Side-chain replacements in a nanobody against a thioredoxin domain-containing protein

The target is a thioredoxin domain-containing protein from Acidithiobacillaceae, possibly a single domain of it.

Target sequence: MVQKVSELGFWQRMSESRDWVILFFSSAGCASCKHWRRLLSEYERQRSDLVVWEVDAGIDMGLTREFEVYHLPALFLFRDGRYQRPIQVEARLPALDAWLKAREQWPAEELP

Starting nanobody: ELQLVESGGGLVQAGGSLTVSCAASGDISYVRVYGWSRQAPGKERELVAEITIDGNKWYADTVKGRFTISRDNAKNTLYLQMNSLKPEDTAMYYCAAWTLKGNRATSHWGQGTQVTVSG

Predicted starting complex, target first:
Amino acid sequence: MVQKVSELGFWQRMSESRDWVILFFSSAGCASCKHWRRLLSEYERQRSDLVVWEVDAGIDMGLTREFEVYHLPALFLFRDGRYQRPIQVEARLPALDAWLKAREQWPAEELP
Amino acid sequence: ELQLVESGGGLVQAGGSLTVSCAASGDISYVRVYGWSRQAPGKERELVAEITIDGNKWYADTVKGRFTISRDNAKNTLYLQMNSLKPEDTAMYYCAAWTLKGNRATSHWGQGTQVTVSG
């Protein structure tokens, strides 16, 4: 299931991670976030090497500011504690899967 | 490199107070969060308190109301003020920093300072 995370312990948990992590920023007032949450929950079940961490952007301003999140949903990809890139893809599971698999070997970007 | 050096541990009676310190030096510009963890004999390391670069603080429920984390930016020194100490607070206390450099999140740890609470 999609785990809720906050600024508390986030950087420790990320530094210890050996998974693909999708960092998903959402809020209660974001209708498209409900669809993304369902999609991401299903994708997490299909891939044992991937976890989804959800940040409530209405509550956690520290992480929201760090990733410069201005519009929701916002999704970011990590691997082995390394930031990779923003996820920008249609809200459809086949599109997300193809997007991620095509980029697994790409060099990582730096956070702004 | 980032270096973290703790000091101030010792023996204290139950109900007493103790402050431990951590001097941070080297490549500190990449630090996002400083913290204190502790490890008691036979137990896993436990995150006790964190302070962000912006000064936001967090405490584990087991120490909330008794412990205070603070940071002196001019001295690059992290403090943990521990009041109303209990025997179960006995542990090795580790200073920690988490950095984000480029794209990698990395943990950094000091060697630890022993706090022993008797009575």
């Amino acid at each position: 299931m999609v785990q809720k995370v906050s600024e508390l312990g986030f950087w420790q948990r990320m530094s210890e991670s050996r998974d693909w992590v999708i960092l998903f920023f959402s809020s209660a007032g974001c209708a498209s976030c409900k669809h993304w949450r369902r999609l991401l929950s299903e994708y997490e079940r299909q891939r044992s090497d991937l976890v989804v961490w959800e940040v409530d952007a209405g509550i956690d301003m520290g992480l929201t500011r760090e990733f410069e999140v201005y519009h929701l949903p916002a999704l970011f990809l990590f691997r082995d504690g390394r930031y990779q890139r923003p996820i920008q893809v249609e809200a459809r599971l086949p599109a997300l899967d193809a997007w991620l698999k095509a980029r697994e070997q790409w060099p990582a970007e730096e956070l702004p | 490199e980032l270096q973290l050096v703790e000091s101030g541990g010792g023996l204290v009676q139950a109900g007493g107070s103790l402050t431990v310190s951590c001097a941070a030096s080297g490549d500190i510009s990449y630090v996002r969060v400083y913290g204190w963890s502790r490890q008691a004999p036979g137990k896993e390391r436990e995150l006790v308190a964190e302070i962000t670069i912006d000064g936001n603080k967090w405490y584990a429920d087991t120490v909330k109301g008794r412990f205070t984390i603070s940071r002196d930016n001019a001295k690059n020194t992290l403090y943990l003020q521990m009041n109303s100490l209990k025997p179960e607070d006995t542990a090795m206390y580790y200073c920690a920093a988490w950095t984000l450099k480029g794209n990698r999140a990395t943990s950094h740890w000091g060697q630890g300072t022993q706090v022993t609470v008797s009575g």

The site spans a helix bearing Trp11, Gln12, Met14 and Ser15, the loop before it, another helix bearing Arg65, Glu66 and Phe67, and nearby strands and loops that include Phe78, Arg82, Tyr83 and Leu111. Numbering is sequential along each chain, with no antibody scheme. All structures and binding outcomes here are computed, not measured. Each variant is compared with its parent, the best design up to that point.

Lysine in place of Arg32 in CDR1, with asparagine in place of Ser107 in CDR3, gives a large predicted loss. In the parent, Arg32 rests on target Trp11 and forms a salt bridge with target Glu66, while Ser107 grazes target Ser15. The variant has no reliable modelled pose, and neither replacement can be singled out.

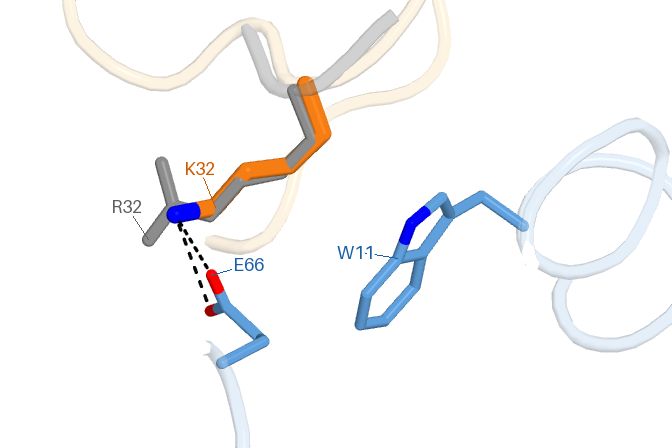
Lysine (orange) in place of binder Arg32 (gray), with target Trp11 and Glu66 in blue. Dashes in these pictures mark polar contacts in a single prediction; a bond that most other predictions lack is treated as absent in the text.

Phenylalanine in place of Leu100 in CDR3 is predicted to stabilize the complex greatly. Both side chains lie against target Trp11 and Leu111, but the broad ring probably fills this hydrophobic patch more fully. Nearby, binder Asn103 trades a hydrogen bond to the backbone of target Tyr83 for one to that of target Glu109. This variant becomes the parent.

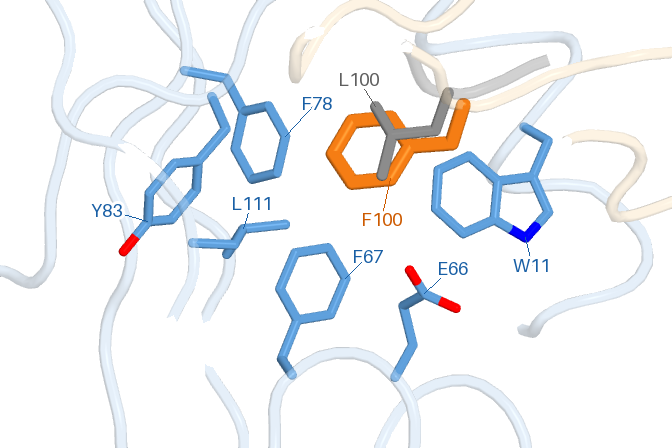
Phenylalanine in place of binder Leu100, among target Trp11, Phe67, Phe78 and Leu111.

Serine in place of Arg32 brings a large predicted loss. No dependable pose emerges, but serine is presumably too short to cover target Trp11, and it has no charge to pair with target Glu66.

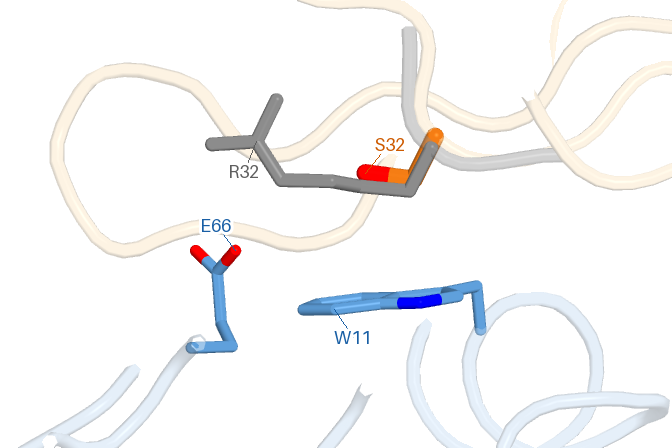
Serine in place of binder Arg32, beside target Trp11 and Glu66.

Leucine in place of Phe100 and aspartate in place of Gly102, both in CDR3, are predicted to destabilize the complex severely. Leucine still meets target Trp11 and Leu111, and the Asp102 backbone gains a hydrogen bond to target Arg82, which glycine only brushes. Giving up the ring reverses the earlier gain and could explain the result, though aspartate's share is unknown.

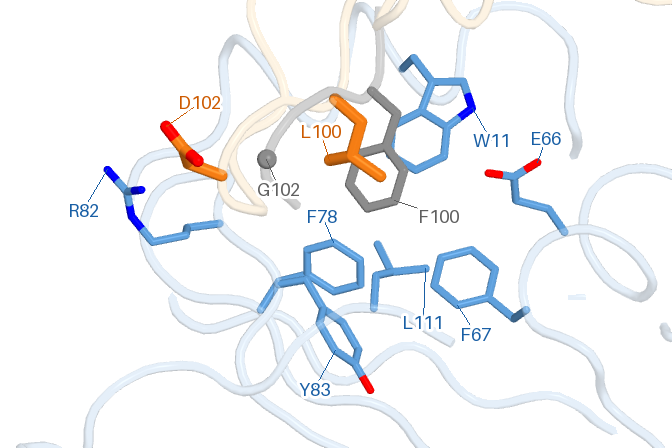
Leucine and aspartate in place of binder Phe100 and Gly102, with target Trp11, Arg82 and Leu111.

With arginine in place of Lys57 in CDR2 and methionine in place of Phe100, the predicted loss is large. Either residue at binder position 57 hardly reaches target Leu8, so suspicion falls on methionine. It keeps the contacts with target Trp11 and Leu111, but a slender, flexible chain may fill the space less well than a rigid ring.

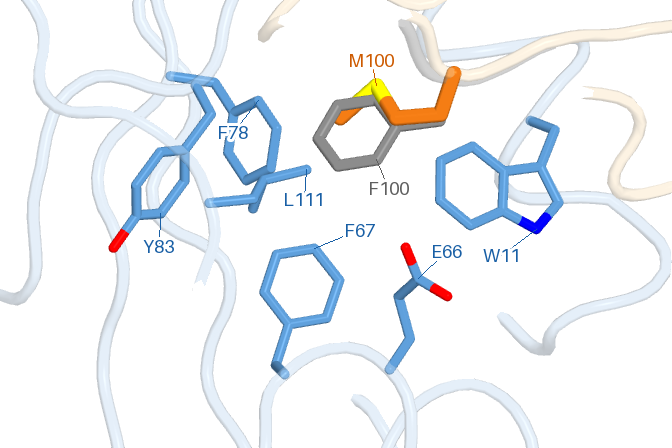
Methionine in place of binder Phe100, among target Trp11, Phe67, Phe78 and Leu111.

Tyrosine in place of Phe100, with arginine in place of Ala105 in CDR3, produces a large predicted loss. The parent's Ala105 nestles against target Met14 and Ser15 and makes a backbone hydrogen bond with target Gly81. The variant cannot be placed with confidence. Arginine may be too bulky there, or the tyrosine hydroxyl may suit the hydrophobic patch poorly.

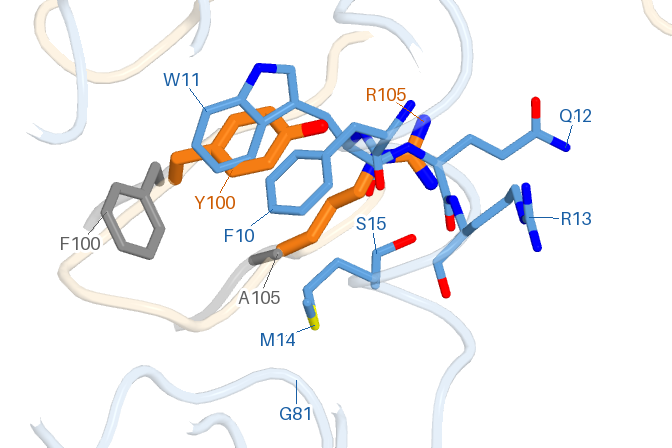
Tyrosine and arginine in place of binder Phe100 and Ala105, overlaid on the parent's pose near target Trp11, Met14, Ser15 and Gly81.

Histidine in place of Trp98 and glycine in place of Asn103, both in CDR3, yield a predicted gain. The smaller histidine ring retains the packing against target Trp11 and Gln12. Glycine keeps the backbone pairing with target Tyr83, although asparagine's packing there and its hydrogen bond to target Glu109 disappear. Elsewhere, binder Ser107 gains a hydrogen bond to target Ser15, binder Phe100 reaches target Glu66, and framework Trp109 meets target Gln12. The smaller residues may let the loop settle differently, but neither earns the credit alone. Both are carried forward.

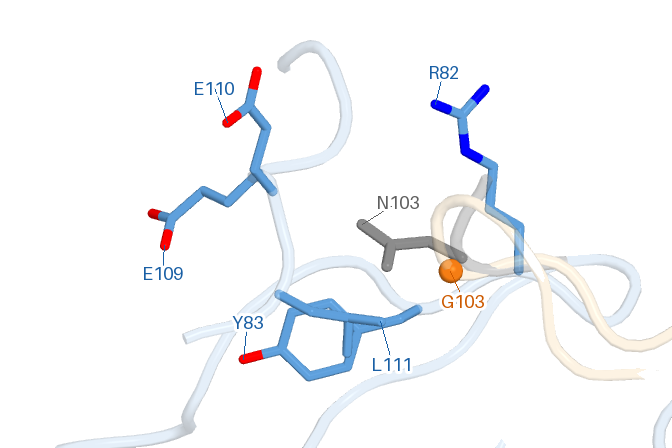
Glycine in place of binder Asn103, near target Arg82, Tyr83 and Glu109.

Tyrosine in place of Ala105 is predicted to destabilize the complex greatly. As with the variant carrying arginine here, no trustworthy pose results. The space beside target Met14 and Ser15 probably cannot take a large side chain while the binder backbone stays paired with target Gly81.

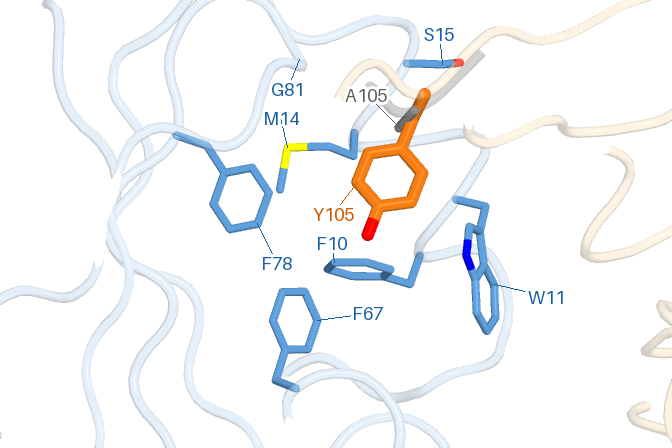
Tyrosine in place of binder Ala105, with target Trp11, Met14, Ser15 and Gly81.

Asparagine in place of Thr52 in CDR2, with arginine in place of Phe100, leads to a large predicted loss. Asparagine exchanges packing against target Glu7 and Leu8 for a hydrogen bond to Glu7. Arginine adds a salt bridge with target Glu66 but loses the ring's contact with target Phe78. The cost of burying a charge among target Trp11, Phe67 and Leu111 plausibly outweighs the new polar bonds.

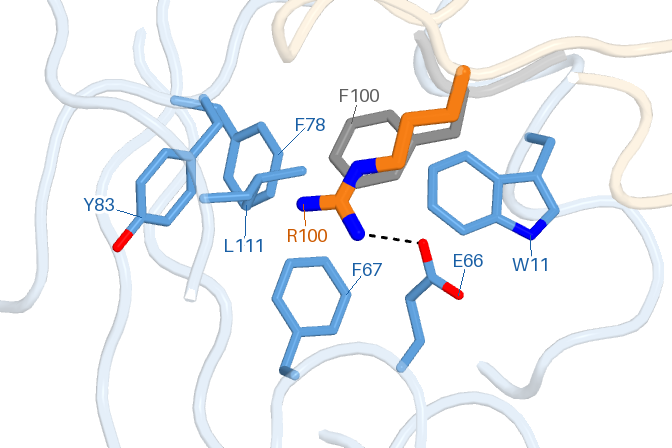
Arginine in place of binder Phe100, among target Trp11, Glu66, Phe67, Phe78 and Leu111.

Arginine in place of Gly102 and proline in place of Gly103 are predicted to destabilize the complex. On the target, arginine bonds to the Glu66 backbone and touches Tyr83, while proline lies against Arg82 and Tyr83 and preserves the backbone pairing. Binder Phe100, however, gains contact with target Tyr83 and leaves target Leu111. A stiffer loop may shift the ring, though the contacts give no clear explanation.

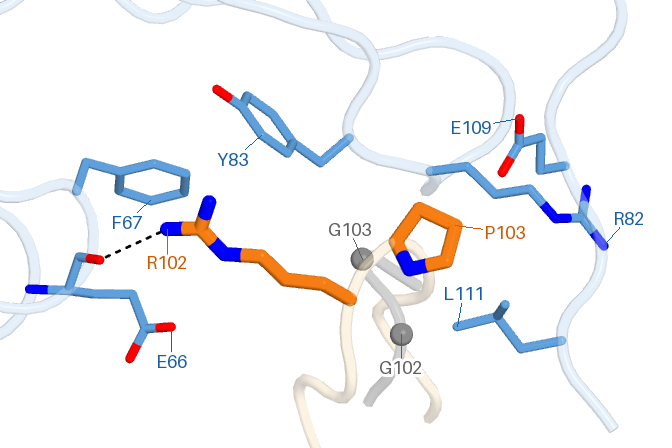
Arginine and proline in place of binder Gly102 and Gly103, near target Glu66, Arg82, Tyr83 and Leu111.

For lysine in place of Arg32 together with aspartate in place of His98, the result is a predicted loss. Lysine keeps the contact with target Trp11 and the salt bridge to target Glu66, losing only the packing against that glutamate. Aspartate still touches target Trp11 and Gln12, but a carboxylate is probably a poorer neighbour for tryptophan than the histidine ring. Either replacement could contribute.

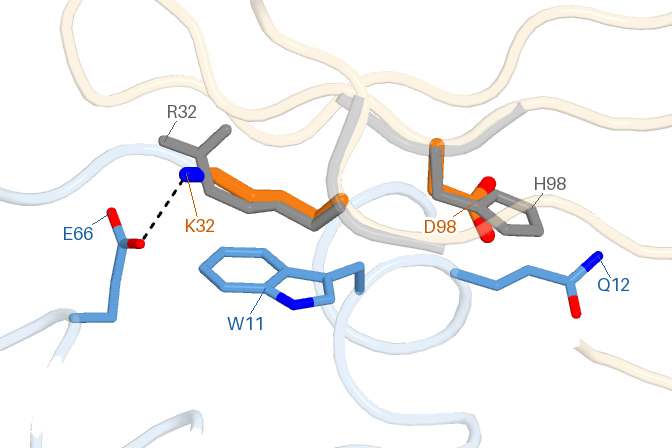
Lysine and aspartate in place of binder Arg32 and His98, with target Trp11, Gln12 and Glu66.

Serine in place of Glu50 in CDR2 leaves predicted stability about the same. The glutamate's hydrogen bond to the backbone of target Gly9 goes, and serine only skims target Leu8. That bond may do little more than repay the cost of stripping water from a carboxylate. The parent is retained.

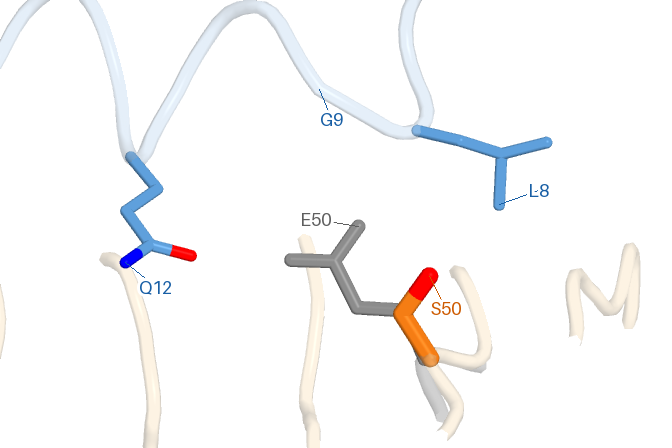
Serine in place of binder Glu50, near target Leu8, Gly9 and Gln12.

Alanine in place of His98 gives a predicted loss. It still touches target Trp11 but no longer reaches target Gln12. In CDR2, Glu50 loses its bond to target Gly9, and Thr52 and Trp58 leave target Leu8, which binder Val33 and Leu47 now meet. Histidine's bulk may therefore help set how the nanobody sits on the helix.

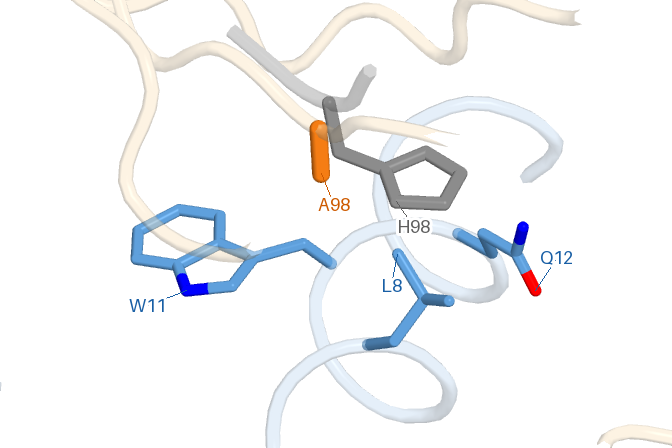
Alanine in place of binder His98, with target Leu8, Trp11 and Gln12.

Tyrosine in place of Asn56 in CDR2 makes no appreciable predicted difference. Both residues only graze target Leu8, suggesting that this position is too peripheral for a ring to add useful packing. The parent keeps its asparagine.

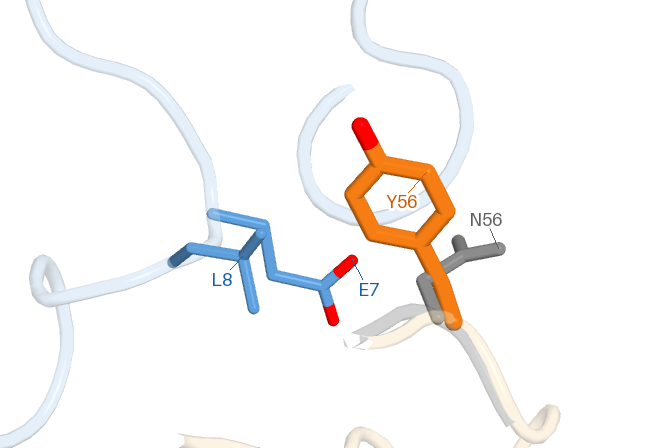
Tyrosine in place of binder Asn56, beside target Glu7 and Leu8.

Histidine in place of Ser107 is predicted to destabilize the complex sharply. The hydrogen bond to target Ser15 gives way to glancing contact with target Ser15 and Glu16. Binder Trp109 also leaves target Gln12, and binder Glu50 loses its bond to target Gly9. Those same side effects are tolerated in the Ser50 variant, so the likelier cause is local: a ring fits poorly where a small hydroxyl met the helix.

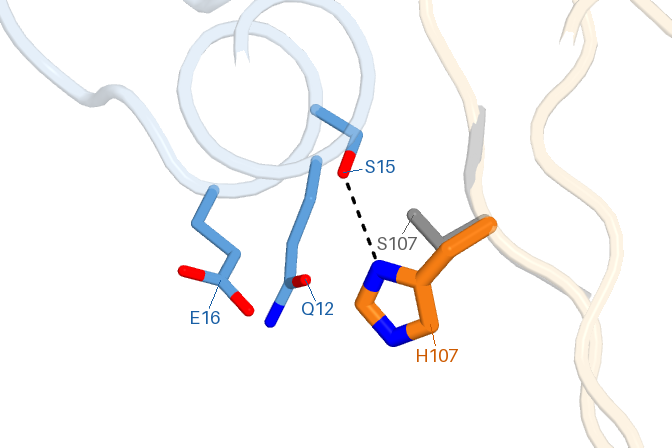
Histidine in place of binder Ser107, near target Gln12, Ser15 and Glu16.

Arginine in place of Thr52, with leucine in place of Arg104 in CDR3, is predicted to stabilize the complex. Arg52 trades packing against target Glu7 and Leu8 for a salt bridge with Glu7, although it also approaches the like charge of target Arg65. Leu104 gives up a hydrogen bond to the backbone of target Asp80 but still lies along target Arg82, now without setting two positive charges side by side. The backbone of binder Gly102 also gains a bond to that arginine. Better charge matching at either position could explain the gain, and both replacements enter the parent.

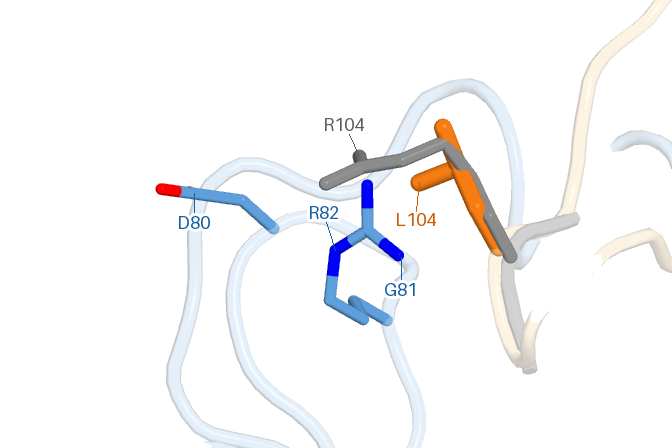
Leucine in place of binder Arg104, beside target Asp80, Gly81 and Arg82.

With lysine in place of Arg32 and serine in place of Trp58 in CDR2, predicted binding is essentially unchanged. Lysine reproduces arginine's contacts with target Trp11 and Glu66, including the salt bridge, and serine still touches target Leu8. This suggests that the earlier Lys32 variants suffer mainly from their accompanying replacements, although their parents differ. Neither replacement is adopted.

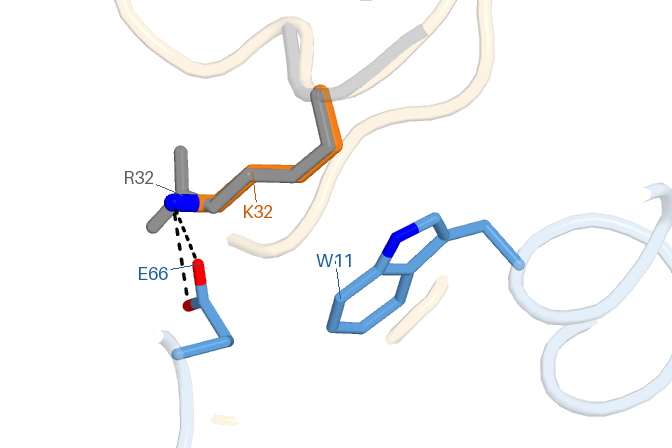
Lysine in place of binder Arg32, with target Trp11 and Glu66.

The best design overall carries Arg52, His98, Phe100, Gly103 and Leu104, and shows a large predicted gain over the start, with a confidently modelled interface.

Final sequence: ELQLVESGGGLVQAGGSLTVSCAASGDISYVRVYGWSRQAPGKERELVAEIRIDGNKWYADTVKGRFTISRDNAKNTLYLQMNSLKPEDTAMYYCAAHTFKGGLATSHWGQGTQVTVSG

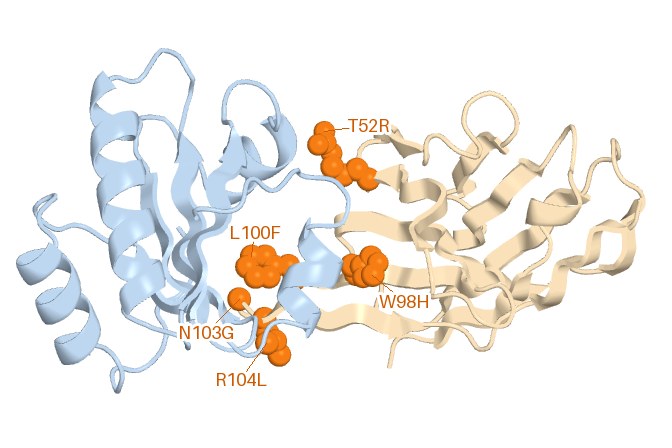
The whole final complex, with the target in pale blue, the binder in pale orange and the side chains that differ from the start as orange spheres.

The predictions favor a binder that surrounds target Trp11. The clearest preference is for phenylalanine at binder position 100, in the hydrophobic patch that target Trp11 forms with Phe67, Phe78 and Leu111. Leucine is far poorer there, and methionine, tyrosine and arginine each appear in double replacements with large predicted losses. Binder position 32 calls for a long, positive side chain that covers target Trp11 and pairs with target Glu66. At binder position 98, histidine spans target Trp11 and Gln12 and is favored over alanine.

Along the rest of CDR3, the predictions favor small residues close to the target: alanine at 105 against target Met14 and Ser15, and serine at 107 bonded to target Ser15. The best design also has glycines at 102 and 103, whose backbones bond to target Arg82 and Tyr83. An uncharged leucine at 104 beside target Arg82 and an arginine at CDR2 position 52 facing target Glu7 are favored as a pair. Binder positions 50, 56 and 58 tolerate the replacements tried. The changes to avoid are bulk at 105 or 107, a short neutral residue at 32, and giving up phenylalanine at 100, even in exchange for a salt bridge.